The target is a DUF6998 domain-containing protein from Pseudomonadota, and the sequence shown may be one domain of it. What would a binder have to fit here? The site joins helical residues, among them Leu91, Ile115, Gln117, Asp118, Pro121 and Glu122, to loop residues Val119, Thr120 and Arg124. It therefore mixes greasy patches with polar groups and charges of both signs.

Target sequence: MESIFPGRKFTLDGHLVGSIGEVAAAYIFDLDLNPASTMGHDARSRCGRNVEIKLTQGRSVAIRHEPEHLIVLHRPIGGPLRVVFNGPGSLAWTAAGRMQKNGQRPISLSRLSQISQDVTPEGRLPEVREPPV

The binder is an antibody Fv. Its residues carry the prefix H: for the heavy chain or L: for the light chain, and target residues carry none. Numbering simply runs along each chain.

Starting binder: VH: DVKLVESGGGLVKLGGSLKLSCAASGFTISEYWMSWVRQTPEKRLELVAVITATLGRTYYPDTVKGRFTISRDNAQNTLYLQMSSLKSEDTALYYCARIVGKQDQAMDYWGQGTTLTVSS VL: DVVMTQTPLSLPVSLGDQASISCRSSQSLLASEGIYALHWYLQKPGQSPKLLIYKASTRASGVPDRFSGSGSGTDFTLKISRVEAEDLGVYFCSQGFKFPLTFGGGTKLEIK

Computed backbone of the complex, before any changes:
């Protein structure tokens, strides 16, 4: 990861998982990562969309606000990284579960895979590289 | 074998209504984006409706929005186009077409078409 | 809407000639690295349109290799290296990138 993105420092625990997701998404989709202090979204696309990035090894993710664009990556334990969702945040927000006490709405990876089939080509960000191993 | 067969075309007065059908075989219509495309007497091709695979979301160009409704019956494997408030410019040969390709949306199979004529 | 402009509108040829048809879009059709949402259809006399070329350059199943597609961004070309009688009809380009999906005005390939 650092050899691909030499200016980016990886942190331990939850910050490490989030940083791996952001770096992987930036690699696959050619994103400009925001500084860690930036509020509201993780990156910006080449075409100027604000991008929220989620990575999980589990079965669901949670979203706090409706993102303009959402990328969800899955890395099953012992398995390859995959893109589960790449599309308008409104599709995920509409399909997400109830707001929980922590201010987030859960959405399963299976639900994200279903709604991904309804994303238009213009609504996707181009994948410019294969997901890293 | 993939096959699409349209039916239900005919002669309709201005302001009238008509429902077209498209019977699909060789594939499950709910697994694909499906569309209606019309060919005008001038031979121009125009999309008139799309229904998405999983969520069944519908999309219409402004020229028919509010007048046309695409729908499907997954048990009958049949696509429909309900048309109302028909205008003379709706006179055309109507095709159903299957849409493929998440990145590029090509129409890989077309039916033979059914003709709508709108008269005064 | 994405405007698709085809030239020429009519293309008279002799059998065995090379034919070239141009399609221009009002915006880029780049969907992903190396993938353009630009397609070609052939409508033979009395038939429905059939997919000929998709993603600008990939031939559909059963399409002879005398058909080739090329181009990028907004400018695309369909070439037929040696026209045969079965190639006659109307050729349409189409974009599959942005709703509503739109078509070019057609190019009629016909015998001189």
């Amino acid at each position: 990861m650092e050899s691909i993105f030499p200016g980016r420092k990886f942190t331990l625990d939850g910050h490490l998982v989030g940083s791996i997701g952001e770096v992987a998404a930036a690699y696959i989709f050619d994103l400009d990562l925001n500084p860690a202090s930036t509020m509201g979204h993780d990156a910006r696309s080449r075409c100027g969309r604000n991008v929220e990035i989620k990575l999980t090894q589990g079965r669901s993710v949670a979203i706090r606000h409706e993102p303009e664009h959402l990328i969800v990556l899955h890395r099953p334990i012992g398995g390859p990284l995959r893109v589960v969702f790449n599309g308008p945040g409104s599709l995920a927000w509409t399909a997400a579960g109830r707001m929980q006490k922590n201010g987030q709405r859960p959405i399963s990876l299976s639900r994200l895979s279903q709604i991904s089939q309804d994303v238009t080509p213009e609504g996707r960000l181009p994948e410019v590289r294969e997901p890293p191993v | 074998d993939v096959k699409l067969v349209e039916s239900g075309g005919g002669l309709v007065k201005l302001g009238g209504s008509l429902k077209l059908s498209c019977a699909a075989s060789g594939f499950t219509i709910s697994e694909y984006w499906m569309s209606w495309v019309r060919q005008t007497p001038e031979k121009r091709l125009e999309l008139v409706a799309v229904i998405t695979a999983t969520l069944g979301r519908t999309y219409y160009p402004d020229t028919v929005k509010g007048r046309f409704t695409i729908s499907r019956d997954n048990a009958q494997n049949t696509l429909y186009l309900q048309m109302s408030s028909l205008k003379s410019e709706d006179t055309a040969l109507y095709y159903c077409a299957r849409i493929v390709g998440k990145q590029d949306q090509a129409m890989d199979y077309w039916g033979q078409g059914t003709t709508l004529t709108v008269s005064s | 809407d994405v405007v698709m402009t085809q030239t020429p509108l009519s293309l008279p040829v002799s059998l065995g000639d090379q034919a070239s048809i141009s399609c221009r879009s009002s915006q880029s059709l780049l969907a992903s690295e190396g993938i353009y949402a630009l397609h070609w259809y052939l409508q033979k006399p009395g038939q429905s349109p059939k997919l000929l070329i998709y993603k600008a350059s990939t031939r559909a199943s059963g399409v002879p290799d005398r058909f080739s597609g090329s181009g990028s961004g907004t400018d695309f070309t369909l070439k037929i290296s040696r026209v045969e009688a079965e190639d006659l009809g109307v050729y349409f380009c189409s974009q599959g990138f942005k709703f509503p999906l739109t078509f070019g005005g057609g190019t009629k390939l016909e015998i001189k």

Every structure and every binding effect described here is computed, not measured.

How does the starting binder hold on in its model? H:Trp33 hydrogen-bonds to the backbone of Gln117 and lies over Asp118, Val119 and Thr120. In CDR-H2, H:Thr52 hydrogen-bonds to Asp118, H:Leu55 rests on Ile115 and Asp118, and H:Arg57 lies along Leu91. On the light chain, L:Phe97 covers Pro121 and Glu122. This binder is the first template, and each variant is compared with the template of the moment.

Suppose the glycine at H:56, in CDR-H2, becomes alanine: what does H:G56A do? It is predicted to be tolerated, with no real change, and the template stays. H:Gly56 only grazes Asp118, and H:Ala56 does the same. One added methyl group probably matters little where contact is so slight.

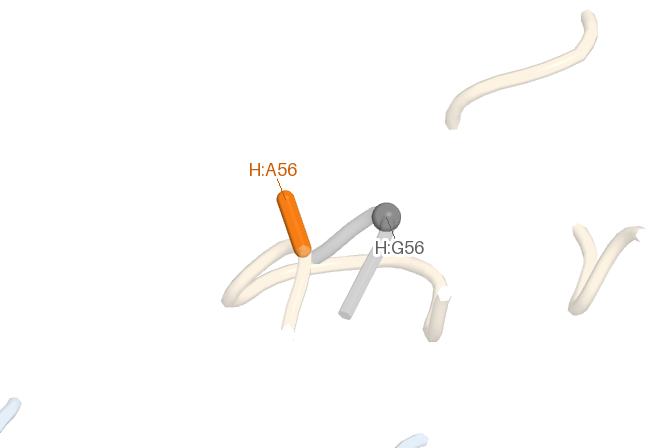
H:G56A, with the old side chain in gray and the new one in orange; target residues are blue in these close-ups, but none is near enough to be drawn here. Throughout, dashed lines are the polar contacts of just the one model drawn; the discussion ignores those that don't recur across predictions.

Does an acid in CDR-H3 mind being one carbon longer? H:D104E comes out behind in the prediction, so H:Asp104 is kept. In the template that aspartate just reaches Pro121. The glutamate variant settles into no reliable arrangement, so its contacts cannot be read. The charge is unchanged, which makes the extra length a plausible culprit.

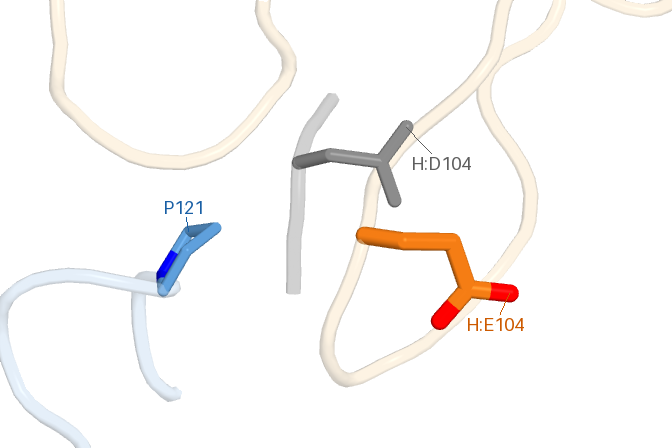
H:D104E in CDR-H3, beside target residue Pro121.

What if the neighboring polar side chain turns greasy, as in H:Q103L? The edit is predicted to be tolerated, about level with the template, which does not change. H:Gln103 touches Pro121 lightly, while H:Leu103 makes light contact with both Pro121 and Arg124. Elsewhere, L:Ser32 loses its hydrogen bond to the backbone of Glu127. Contacts this thin may simply carry little weight.

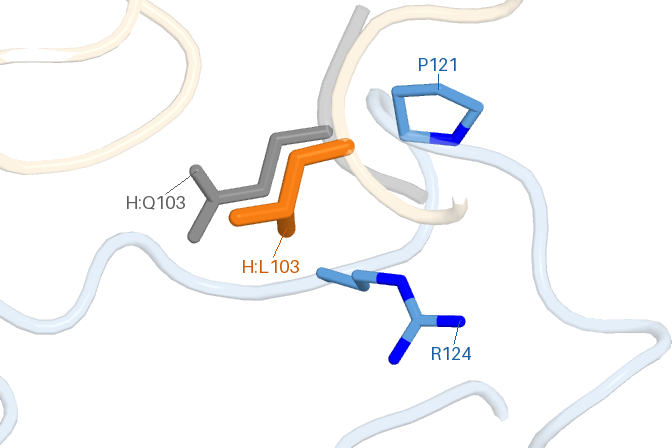
H:Q103L in CDR-H3, with target residues Pro121 and Arg124.

Now to CDR-L1: can a small alanine give way to a long, charged arginine? L:A31R is predicted to impair binding, and the template keeps its alanine. L:Ala31 has only a passing contact with Pro126. With arginine the model gives no dependable placement, so there is no new contact to blame. The large increase in size is one possible reason.

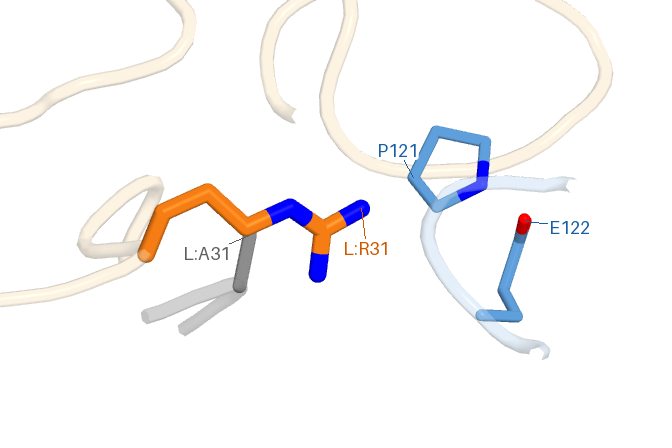
L:A31R in CDR-L1, with target residues Pro121 and Glu122.

H:Thr52 sits in CDR-H2, facing the acidic Asp118. Would a lysine there, H:T52K, make a better partner? The prediction says it is strongly damaging, and the threonine stays. H:Thr52 hydrogen-bonds to Asp118 and rests against it. The lysine variant has no trustworthy pose, so no replacement contact can be claimed. Opposite charge alone evidently does not rescue the edit, perhaps because lysine is too bulky for this spot.

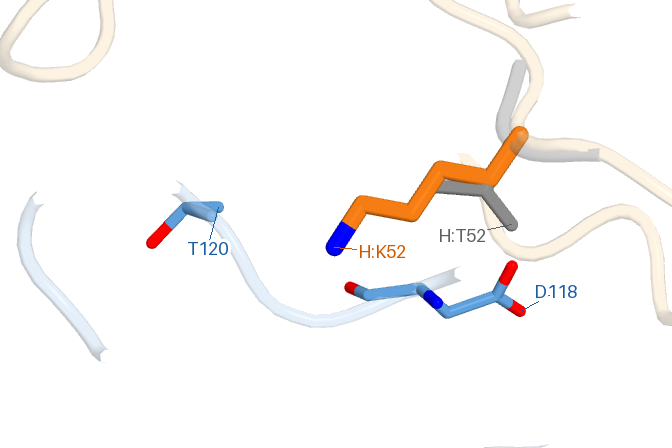
H:T52K laid onto the earlier design's pose, with target residues Asp118 and Thr120.

Must L:Ser32, in CDR-L1, remain a serine? Not according to the model: L:S32Q is predicted to be tolerated, neither gaining nor losing noticeably, and is not carried forward. The serine's hydrogen bond to the backbone of Glu127 goes, and the longer glutamine lies against Pro126 instead. One modest contact seems to be traded for another.

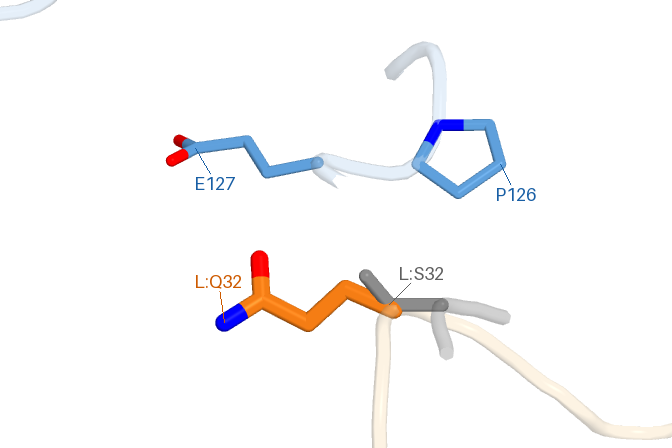
L:S32Q in CDR-L1, with target residues Pro126 and Glu127.

What does one added hydroxyl do to the aromatic ring in CDR-L3? L:F97Y comes out level with the template, which keeps its phenylalanine. Both rings cover Pro121 and Glu122, and the backbone-to-backbone hydrogen bond with Glu122 persists. The shared aromatic character probably explains the even result, since the hydroxyl brings no new contact.

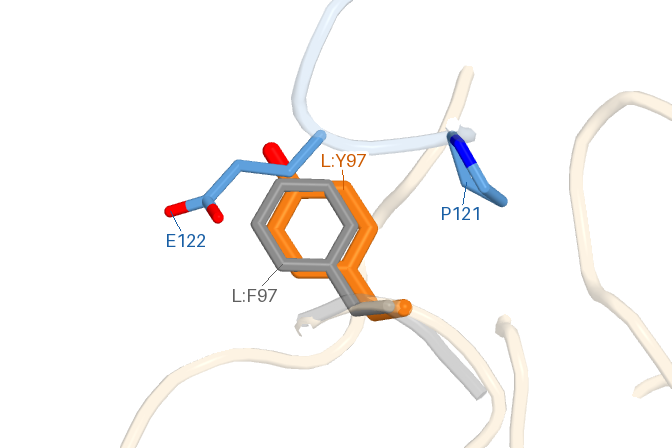
L:F97Y in CDR-L3, with target residues Pro121 and Glu122.

Back at H:104, what if the length stays the same but the charge disappears? H:D104N is predicted to be tolerated, with no clear shift, and the template still has its aspartate. Old and new side chains alike only skim Pro121. In this pose the negative charge has no listed partner, so losing it would be expected to cost little.

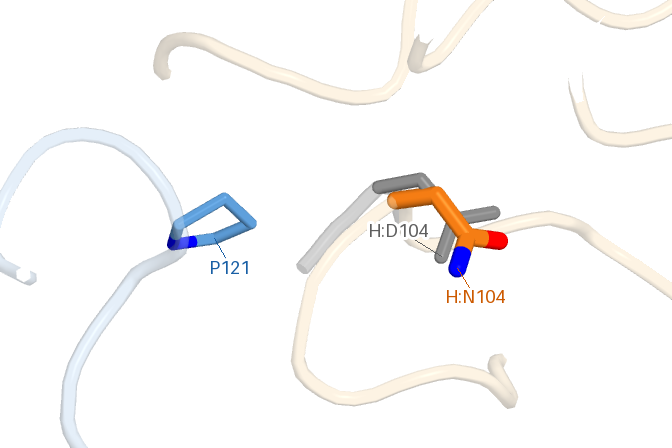
H:D104N in CDR-H3, beside target residue Pro121.

H:Gly101, also in CDR-H3, has no steady contact with the target. Can giving it a side chain help? H:G101T is predicted to be advantageous, by a plain margin, and it becomes part of the template. H:Thr101 itself only brushes Gln117; the larger changes lie around it. H:Asp104 now rests on Pro121 and forms a salt bridge with Arg124, and L:Glu33 gains a backbone-to-backbone hydrogen bond with Glu127. In exchange, H:Lys102 lets go of Arg124 and H:Gln105 leaves Pro121. The gain may come from this rearrangement, but the contacts do not show which part matters.

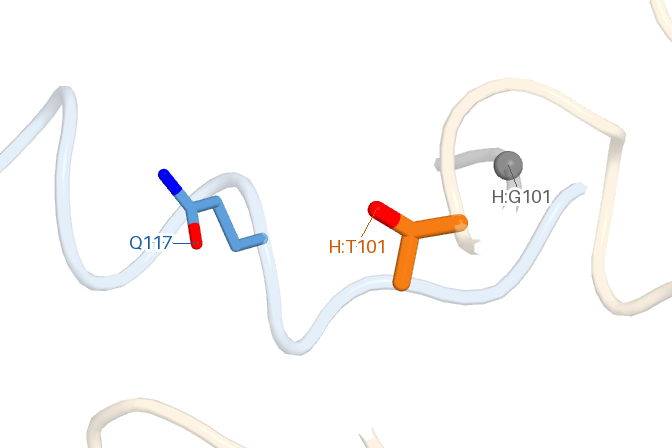
H:G101T in CDR-H3, with the old binder laid onto the new pose and target residue Gln117 drawn.

With that threonine in place, does H:52 accept an aromatic ring in place of a charge? H:T52Y falls far behind in the prediction, and H:Thr52 remains. Its hydrogen bond to Asp118 and its contact there can no longer be counted on, because the tyrosine variant lacks a reliable pose. Lysine and tyrosine differ in chemistry but are both much larger than threonine, which again points, tentatively, to size.

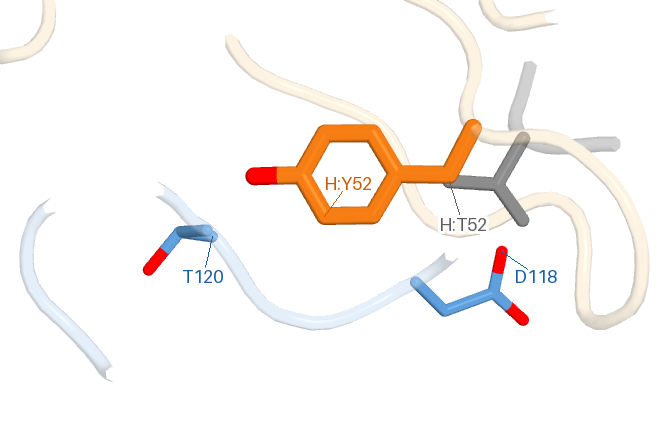
H:T52Y in CDR-H2, with target residues Asp118 and Thr120.

L:Phe99, in CDR-L3, lies against Thr120. Is an aromatic ring needed there, or will a smaller greasy side chain do? L:F99L is predicted to improve binding, again plainly, and joins H:G101T in the template. Leucine keeps the contact with Thr120. Across the interface, H:Thr54 reaches Ile115, H:Leu55 reaches Leu91, and H:Thr101 hydrogen-bonds to the backbone of Gln117, while L:Glu33 loses its contacts with Glu127 and Val128. The smaller side chain may let the heavy chain settle closer, though that is only an inference.

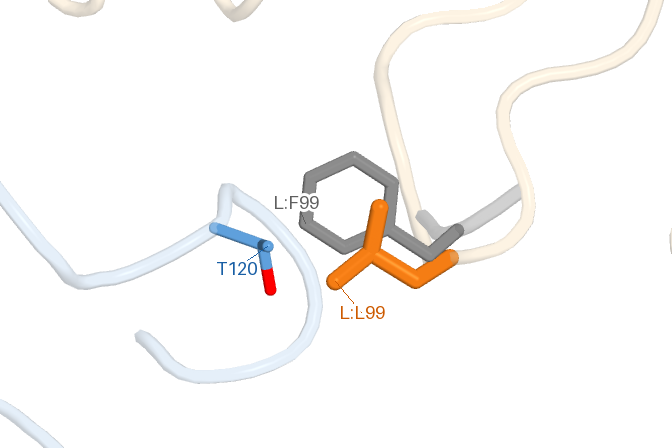
L:F99L in CDR-L3, with target residue Thr120.

H:Ala53, in CDR-H2, holds Asp118 through a backbone hydrogen bond. What could a long, positively charged side chain add? H:A53K comes out ahead in the prediction by a clear step, and the template takes it on. The backbone bond to Asp118 survives, and the lysine also hydrogen-bonds to Gln117 and lies against it. There is a price: H:Thr101 gives up its own hold on Gln117, and H:Leu55 no longer rests on Asp118. A long polar side chain plausibly suits polar Gln117 better than a methyl group can.

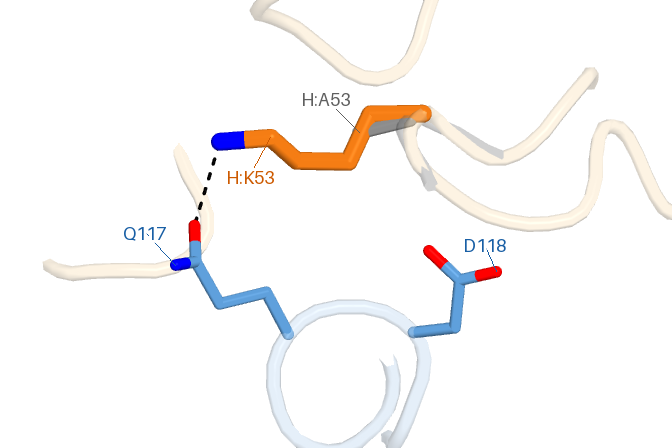
H:A53K in CDR-H2, with target residues Gln117 and Asp118.

Glu127 is acidic, and L:Glu33 in CDR-L1 now has no steady contact. Does reversing the binder's charge pay off? L:E33K is predicted to be tolerated, no better and no worse overall, so the glutamate stays. The lysine only grazes Glu127. Favorable charge probably counts for little when the contact is this faint.

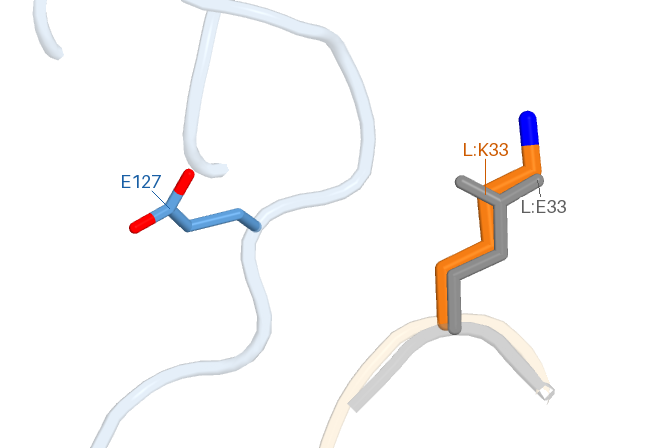
L:E33K in CDR-L1, with target residue Glu127.

How much depends on H:Leu55, which sits on Leu91 and Ile115? A great deal, it seems: H:L55H is predicted to be severely damaging, and the leucine is retained. Histidine loses both greasy contacts as well as the backbone hydrogen bond to Asp118, keeping only a light touch on Arg111. A more polar ring is likely a poor match for this hydrophobic patch.

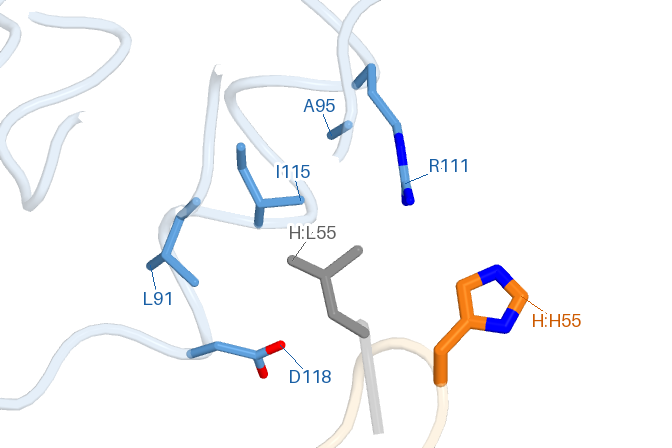
H:L55H in CDR-H2, with target residues Leu91, Ala95, Arg111, Ile115 and Asp118.

H:Asp104 now has a salt bridge with Arg124. Does removing its charge hurt this time? H:D104N is once more predicted to be tolerated, with little to separate it from the template, which is unchanged. Asparagine still rests on Pro121, but the salt bridge is gone. That bridge may therefore contribute less than its charges suggest.

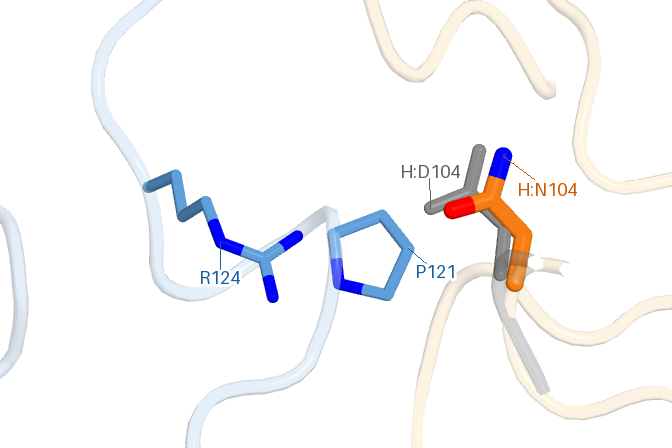
H:D104N in the updated template, with target residues Pro121 and Arg124.

And must the positive side chain at H:57, in CDR-H2, be an arginine? H:R57K is predicted to be tolerated, on a par with the template, and H:Arg57 stays. Lysine also lies along Leu91, and nearby H:Leu55 picks up contact with Thr94. Both side chains have a long carbon stretch that can cover a leucine, which fits the even result.

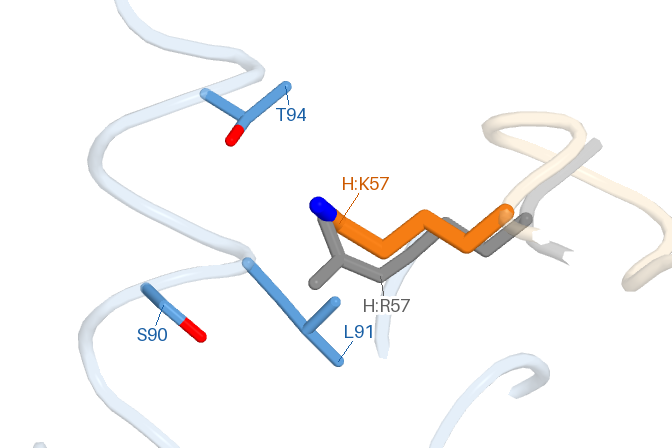
H:R57K in CDR-H2, with target residues Ser90, Leu91 and Thr94.

Which binder, then, is best overall? It is the template carrying H:G101T, L:F99L and H:A53K, and its predicted advantage over the starting binder is large.

Best binder: VH: DVKLVESGGGLVKLGGSLKLSCAASGFTISEYWMSWVRQTPEKRLELVAVITKTLGRTYYPDTVKGRFTISRDNAQNTLYLQMSSLKSEDTALYYCARIVTKQDQAMDYWGQGTTLTVSS VL: DVVMTQTPLSLPVSLGDQASISCRSSQSLLASEGIYALHWYLQKPGQSPKLLIYKASTRASGVPDRFSGSGSGTDFTLKISRVEAEDLGVYFCSQGFKLPLTFGGGTKLEIK

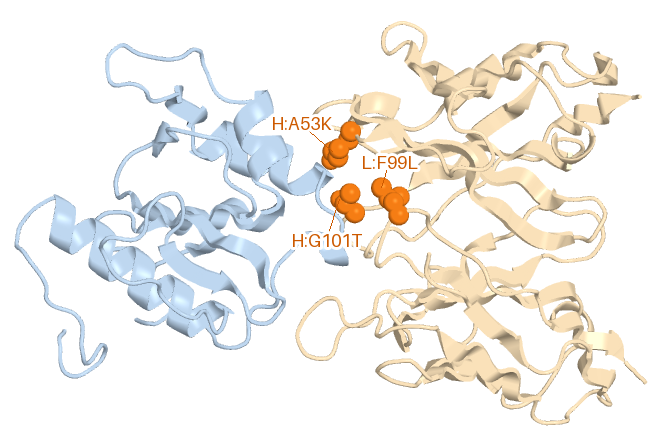
The whole final complex, target in pale blue and binder in pale orange, with the side chains that differ from the starting binder as orange spheres.

What does this target want from a binder? The predictions favor a CDR-H2 that does most of the gripping. Position H:52 wants a small, polar threonine beside Asp118; both bulky replacements are predicted to be strongly damaging. H:53 favors a long polar lysine that reaches Gln117. H:55 calls for a greasy leucine against Leu91 and Ile115, and histidine is one to avoid. H:57 accepts arginine or lysine over Leu91.

In CDR-H3, threonine is favored over glycine at H:101, for reasons the contacts leave open. At H:104, aspartate and asparagine serve equally well, while the longer glutamate, tried only in the starting binder, is best avoided. On the light chain, L:97 suits an aromatic ring over Pro121 and Glu122, L:99 prefers leucine to phenylalanine against Thr120, and L:31 should stay small rather than become arginine. L:32 and L:33 look permissive, at least for the edits tried, as do H:56 and H:103. H:Trp33, never varied, keeps its hydrogen bond to the backbone of Gln117 in the final model, so it looks worth preserving, though no variant tests it.